The target is a DUF488 domain-containing protein from Bacteroidota.

Target sequence: MLMEFFTIGVYNSTEQEYFKKLTENNIDTFCDIRQRRGVRGAKYAFVNSTRLQEKLKELDIQYGHVIELAPTTDIRDLQKEADAQQGELKRDRNKLGKVFTIAYMDRILSNFDFDSFINKLNEVGANRVVLFCVEEKPEACHRSIVTDKLEKLGYKITHL

Starting binder: MKIIFNPNYVIFEKDGKTEYFEDPFKDIADTIEFLKYIQDDLPESEDVTDEDFDEYISVLKKLQ

Here is the predicted structure of the unmutated complex.
């Protein structure tokens, strides 16, 4: 039982800093949990789907798009409404709202088979697994909700 | 504004600036949904603004 889980965001990171975090922590498996795998503009383009996968392949890091862990559009709209009530832009958000969190847990995690997910990771020899979404802080992203569940299941969590 | 579109990418060109997006795009409606996703979830950059995205979406809607 040596599998460990990590999280990583990309905002306010350079390309060099981002991939250095992955290699320094000996990440062997990368789970992309975004609904859509693109970013705005050139600054973070290194996490656009094709470019990201090519780089991870060069680094010998296995890649998977775990869309089953992505929030759906209706769940994301709940947070958009909450941000507007507080006058906060999504890009400046420091923390997910309670409405989003409850909806994500009820609609996504309640239907997610964690045993099957872990079994598939074991089958491909995954030992050090990172979960990726773009937000700088893990508490602003659904990745923290996923890792809270994994921690309760007995896995070590490290936020990069 | 000039658009280059196919199932795997879309390119928007305006005033010598180019914005490139890459994902499997089923159709124009799916591409619009993708752009709304990017507009909502990612930081505004100095070279690509929310107004730029509004224009991208508007042009695509005219092609539907």
């Amino acid at each position: 039982m040596l599998m460990e889980f990590f999280t990583i965001g990309v905002y306010n990171s350079t390309e060099q800093e981002y991939f250095k975090k992955l290699t320094e922590n000996n990440i062997d498996t990368f789970c992309d949990i975004r609904q859509r795998r693109g970013v705005r503009g050139a600054k973070y383009a290194f996490v656009n789907s094709t470019r990201l996968q090519e780089k991870l392949k060069e680094l010998d890091i296995q890649y998977g798009h775990v869309i089953e862990l992505a929030p759906t559009t209706d769940i994301r709209d709940l947070q958009k409404e909450a941000d507007a009530q507080q006058g906060e832009l999504k890009r400046d958000r420091n923390k997910l709202g309670k409405v989003f969190t409850i909806a994500y847990m009820d609609r996504i995690l309640s239907n997610f088979d964690f045993d099957s997910f872990i079994n598939k990771l074991n089958e491909v020899g995954a030992n050090r697994v990172v979960l990726f979404c773009v937000e700088e802080k893990p508490e602003a992203c659904h990745r923290s909700i996923v890792t809270d569940k994994l921690e309760k299941l007995g896995y070590k969590i490290t936020h990069l | 504004m000039k658009i280059i579109f196919n199932p795997n990418y879309v390119i928007f060109e305006k005033d010598g600036k180019t914005e490139y997006f890459e994902d499997p795009f089923k159709d124009i409606a799916d591409t619009i949904e993708f752009l709304k996703y990017i507009q909502d979830d990612l930081p505004e950059s100095e070279d690509v603004t929310d107004e730029d995205f509004d224009e991208y979406i508007s042009v695509l809607k005219k092609l539907q």

Every structure and binding outcome described here is computed, not measured.

The first variant is E22D+P24S. Binder E22, on strand 3, hydrogen-bonds to target T50, while P24 in the following loop grazes target R36 and R37. Predicted binding is essentially unchanged, so the starting design remains the parent. D22 adds hydrogen bonds to the backbone of target S49 and T50, and the S24 backbone bonds to target R36, with no evident net benefit.

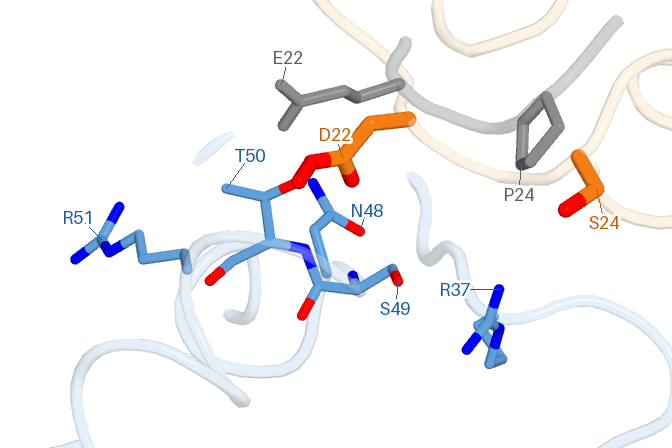
E22D+P24S near target R37, S49 and T50, with old side chains in gray, new ones in orange and target residues in blue. These views use one predicted model apiece and draw its polar contacts as dashes; only those that persist from model to model count as bonds in the text.

Q39R changes a helix 1 residue whose backbone hydrogen-bonds to target R40. Predicted affinity holds about level, and the parent stays. Arginine makes the same bond, as one might expect of a main-chain contact.

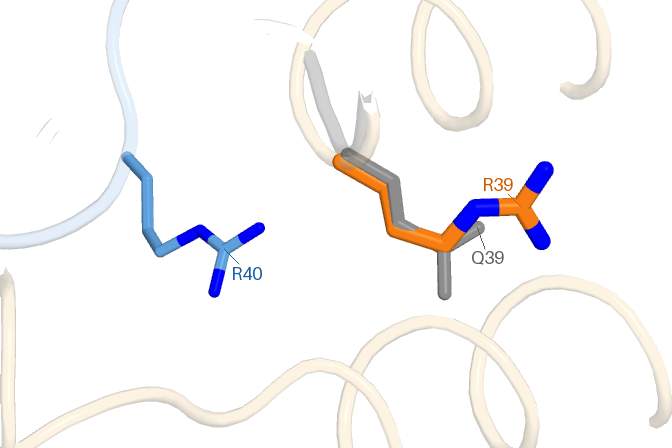
Q39R beside target R40.

Q39R+D41E repeats that swap and lengthens binder D41, also in helix 1, which forms a salt bridge with target K90 and a backbone hydrogen bond to target Y11. Predicted binding is greatly improved, and this variant becomes the parent. E41 trades those partners for salt bridges with target R76 and K80, and the binder's I38 backbone gains a bond to target R40. Since Q39R does little alone, D41E is the likely cause, its extra methylene probably bringing the carboxylate within reach of both basic side chains.

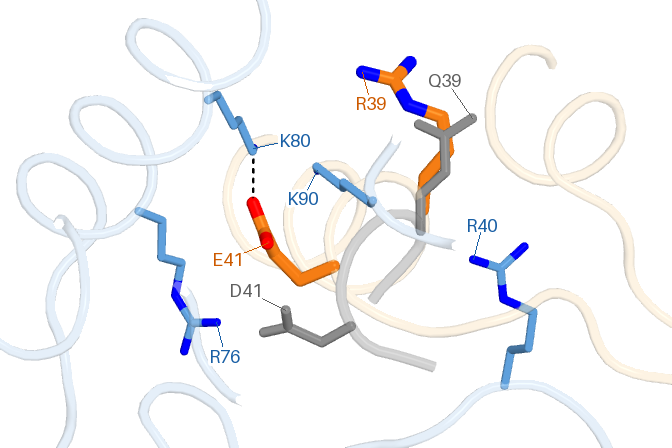
Q39R+D41E with target R40, R76, K80 and K90.

In E33D+P43E, binder E33 on helix 1 has no steady partner, while P43, in the loop between the helices, rests against target Y11 and bonds through its backbone to target R40. Predicted affinity falls steeply. The variant cannot be placed reliably on the target, so there are no contacts to show which swap is responsible.

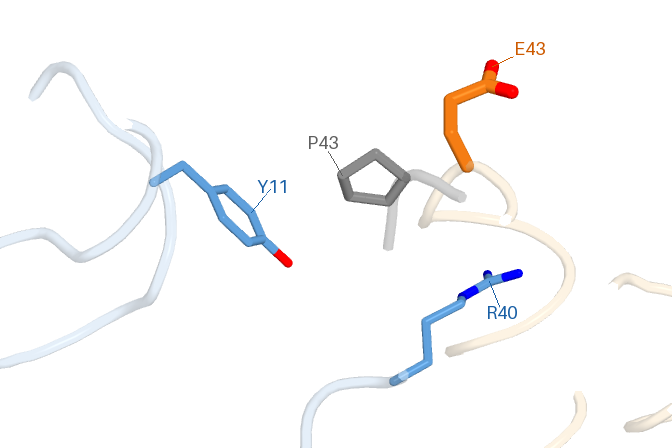
P43E laid onto the parent's pose, near target Y11 and R40.

E44Y+D50N alters two neighbours of target R40: loop residue E44 brushes it, and D50 on helix 2 forms a salt bridge with it. The pair is predicted to weaken binding. Y44 remains peripheral, and N50 keeps only a hydrogen bond to the arginine. Losing the charge pair is a plausible cost, though the tyrosine may contribute.

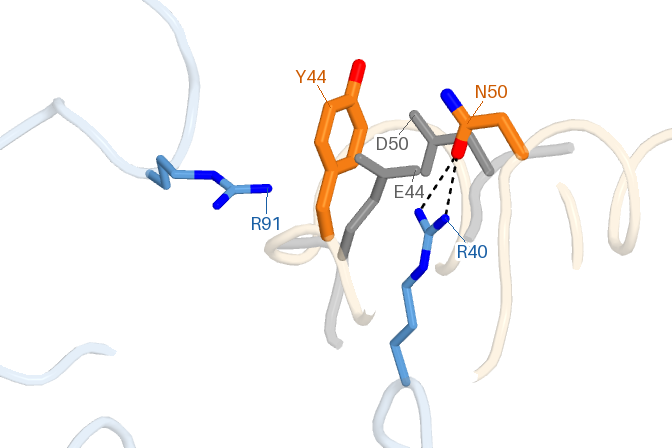
E44Y+D50N with target R40 and R91.

F34L+D40L puts two leucines on helix 1, where F34 lies against target R36 and G38 and D40 just reaches target K80. Predicted binding is sharply reduced, and no dependable complex emerges. Leucine may cover the target loop less well than a flat ring, and it offers the lysine no charge, but these effects cannot be separated.

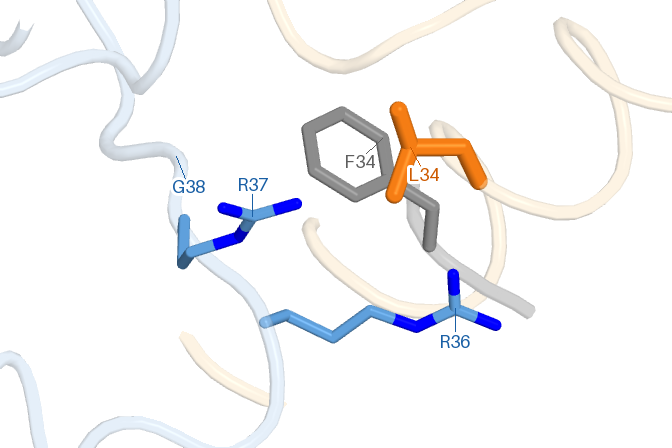
F34L beside target R36, R37 and G38.

P43Q changes only the binder proline that contacts target Y11 and R40. Predicted affinity falls a long way, leaving the binding mode unresolved. Glutamine may give up the ring's packing and backbone restraint without supplying anything in return.

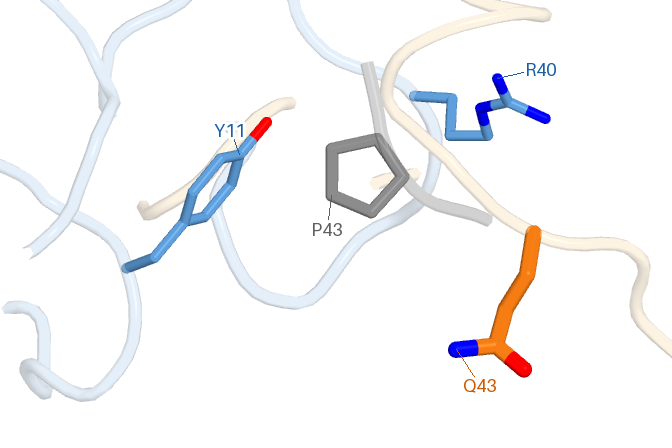
P43Q laid onto the parent's pose, with target Y11 and R40.

P43V+S45W replaces the same proline together with loop residue S45, which leans on target R40. This is predicted to weaken binding severely. With no trustworthy arrangement to inspect, both an altered loop shape and crowding by tryptophan remain possible explanations.

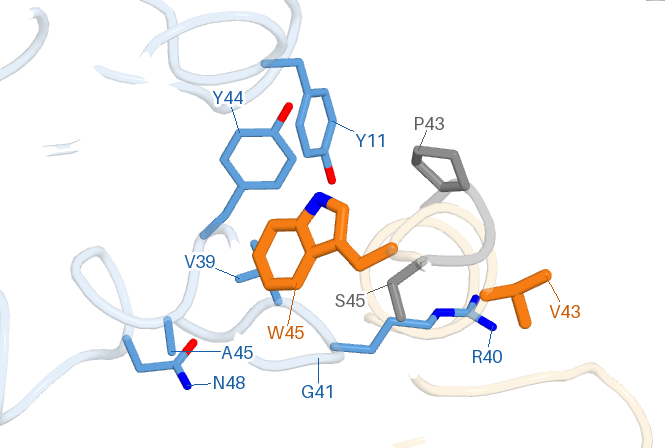
P43V+S45W laid onto the parent's pose, near target Y11, V39, R40 and Y44.

Next comes Y37E+E44D. Binder Y37, on helix 1, lies across target Q35 and R36, whereas E44 only skims target R40. Predicted binding is much reduced, and the binder finds no well-defined position. Loss of the aromatic surface seems the likelier cause, although neither swap is tested alone.

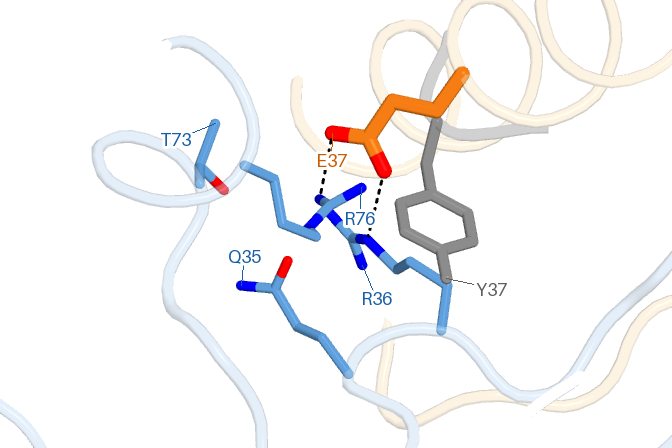
Y37E with target Q35, R36, T73 and R76.

P24E+P43E turns two loop prolines into glutamates: P24 sits at the edge of target R37, and P43 meets target Y11 and R40. Predicted affinity rises, and both swaps join Q39R+D41E in the parent. E24 forms a salt bridge with target R37 and a backbone hydrogen bond to target R36. E43 stays against target Y11 and bonds to it through the backbone, while binder E22 gains contacts with target N48, S49 and T50. Serine at 24 made the same backbone bond without evident gain, which points tentatively to the new charge pair. P43E fared badly alongside E33D, so it may be helpful here or merely tolerated.

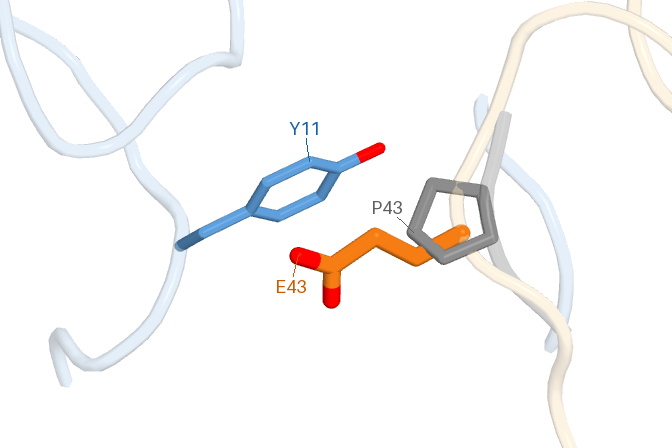
P43E beside target Y11.

T49V exchanges a hydroxyl for a methyl on a binder loop residue in only glancing contact with target R40. Predicted binding is strongly reduced. V49 has no steady partner and the binder shifts: its E19 and F21 engage target R40, while its E22 loses contacts with target S49 and T50. The threonine's own contacts do not explain so large an effect; perhaps its hydroxyl caps the start of helix 2.

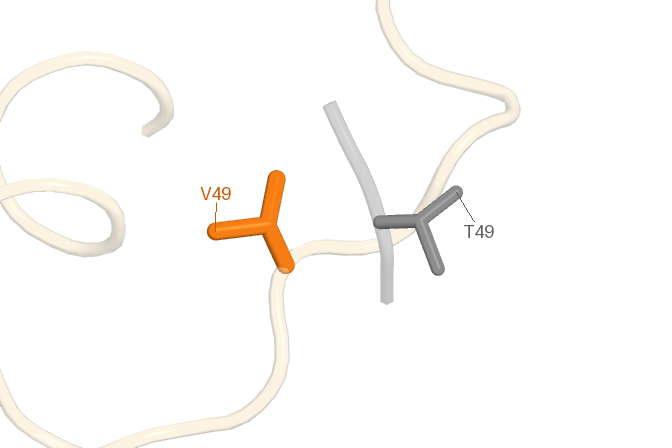
T49V with the parent laid onto the variant's pose, and no target residue close enough to draw.

D30G+Y37I takes two helix 1 residues around target R36. D30 pairs with its charge, and Y37 covers it along with target Q35 and R76. Predicted affinity falls sharply, with no convincing placement of the binder. Glycine removes the salt bridge and may loosen the helix, and isoleucine lacks the tyrosine's broad face; either could account for the loss.

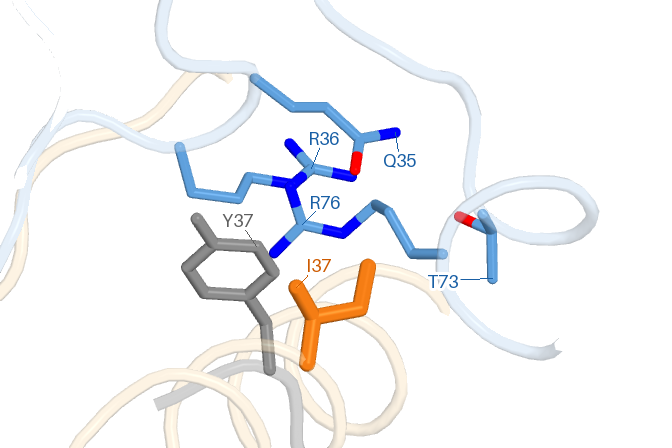
Y37I near target Q35, R36, T73 and R76.

In F34Y+V48T, binder F34 contacts target R36 and G38, and the backbone of loop residue V48 hydrogen-bonds to target R40. The combination is predicted to weaken binding greatly. T48 keeps its backbone bond, but Y34 loses target G38, and binder D23 loses its salt bridge with target R36. There may be little room for a hydroxyl where the ring meets the target loop, though V48T could share the blame.

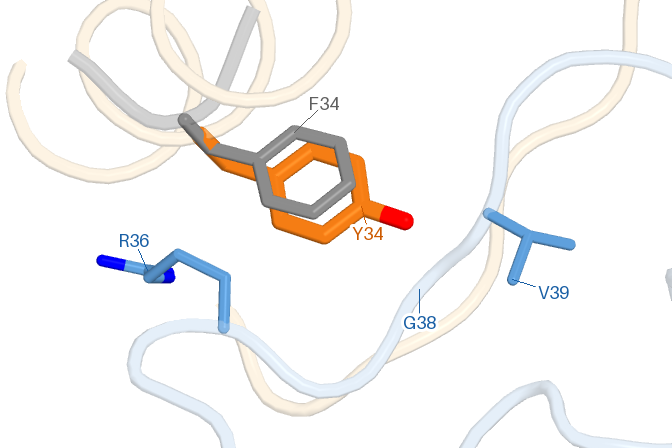
F34Y with target R36, G38 and V39.

F53I trims a helix 2 side chain that presses against target R40. Predicted binding is improved, and the swap is carried into the parent. I53 hardly reaches the arginine, but binder F21 now lies against it and the I38 backbone bonds to it. Binder E22 also regains a hydrogen bond to target T50. The smaller residue plausibly lets the arginine settle better among its other partners.

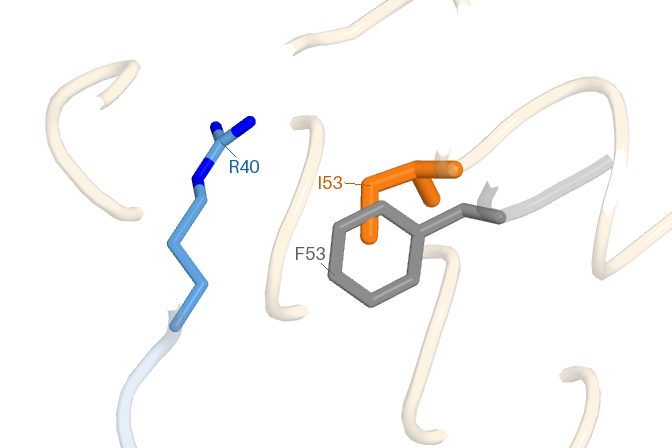
F53I beside target R40.

D50E lengthens the helix 2 acid that forms a salt bridge with target R40. A large fall in predicted affinity follows. E50 makes only marginal contact with target R40 and K90, the salt bridge is gone, and binder F21 also loses the arginine. Since the charge is the same, the position of the carboxylate appears to be what matters.

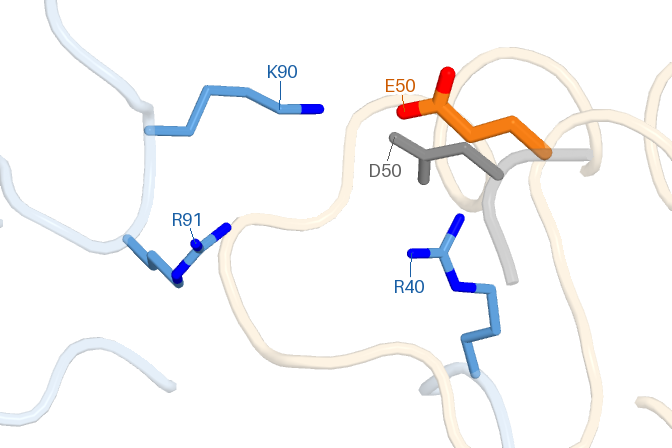
D50E with target R40, K90 and R91.

D40E+D50K changes two salt-bridging acids, D40 facing target K80 and D50 facing target R40. Predicted binding is drastically reduced, and the complex is too uncertain to interpret. Repulsion between lysine and the target arginine would fit the other results at position 50, but the share of D40E is unknown.

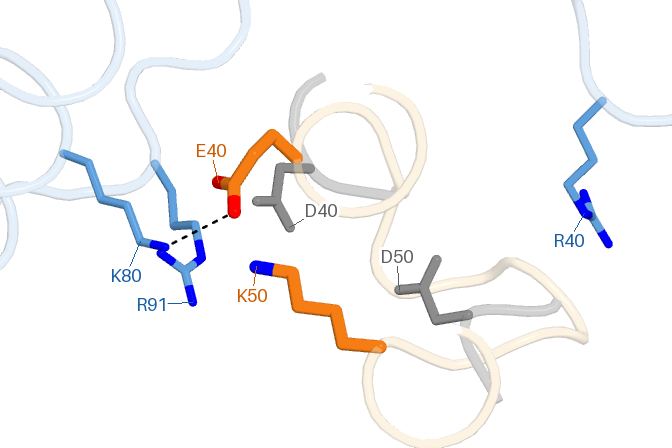
D40E+D50K near target R40, K80 and R91.

The best design of the series is P24E+Q39R+D41E+P43E+F53I, with a confidently modelled interface and predicted binding greatly improved over the start.

Final binder: MKIIFNPNYVIFEKDGKTEYFEDEFKDIADTIEFLKYIRDELEESEDVTDEDIDEYISVLKKLQ

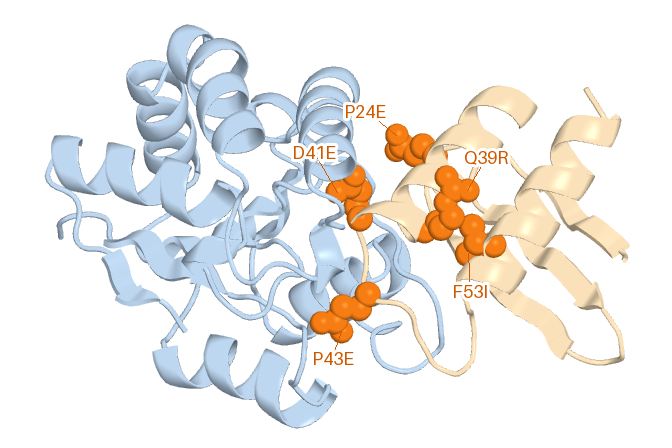
The whole final complex, with the target in pale blue, the binder in pale orange and side chains that differ from the start as orange spheres.

The predictions favor an acidic binder fitted around the target's arginine-rich loop, from R36 to R40. Target R40 is the centre, receiving backbone hydrogen bonds from binder residues 38, 39, 42, 43 and 48, packing from F21 and a salt bridge from D50. The binder's D23 and D30 pair with target R36, E24 with target R37, D40 with target K80, and E41 with target R76 and K80, while E22 holds target T50. Acid length has to suit the site: glutamate is preferred at 41 and aspartate at 50.

Among the binder's uncharged positions, the predictions favor keeping the rings of F34 and Y37 against target R36, although that evidence comes from paired swaps. They also favor threonine over valine at 49 and isoleucine over phenylalanine at 53, while position 39 accepts glutamine or arginine. Position 43, against target Y11, does well as proline, or as glutamate in the company of E24. The changes to avoid are neutralizing, lengthening or reversing the charge of D50, altering those helix 1 aromatics, and assuming that a loop residue is free to change because it makes little contact with the target.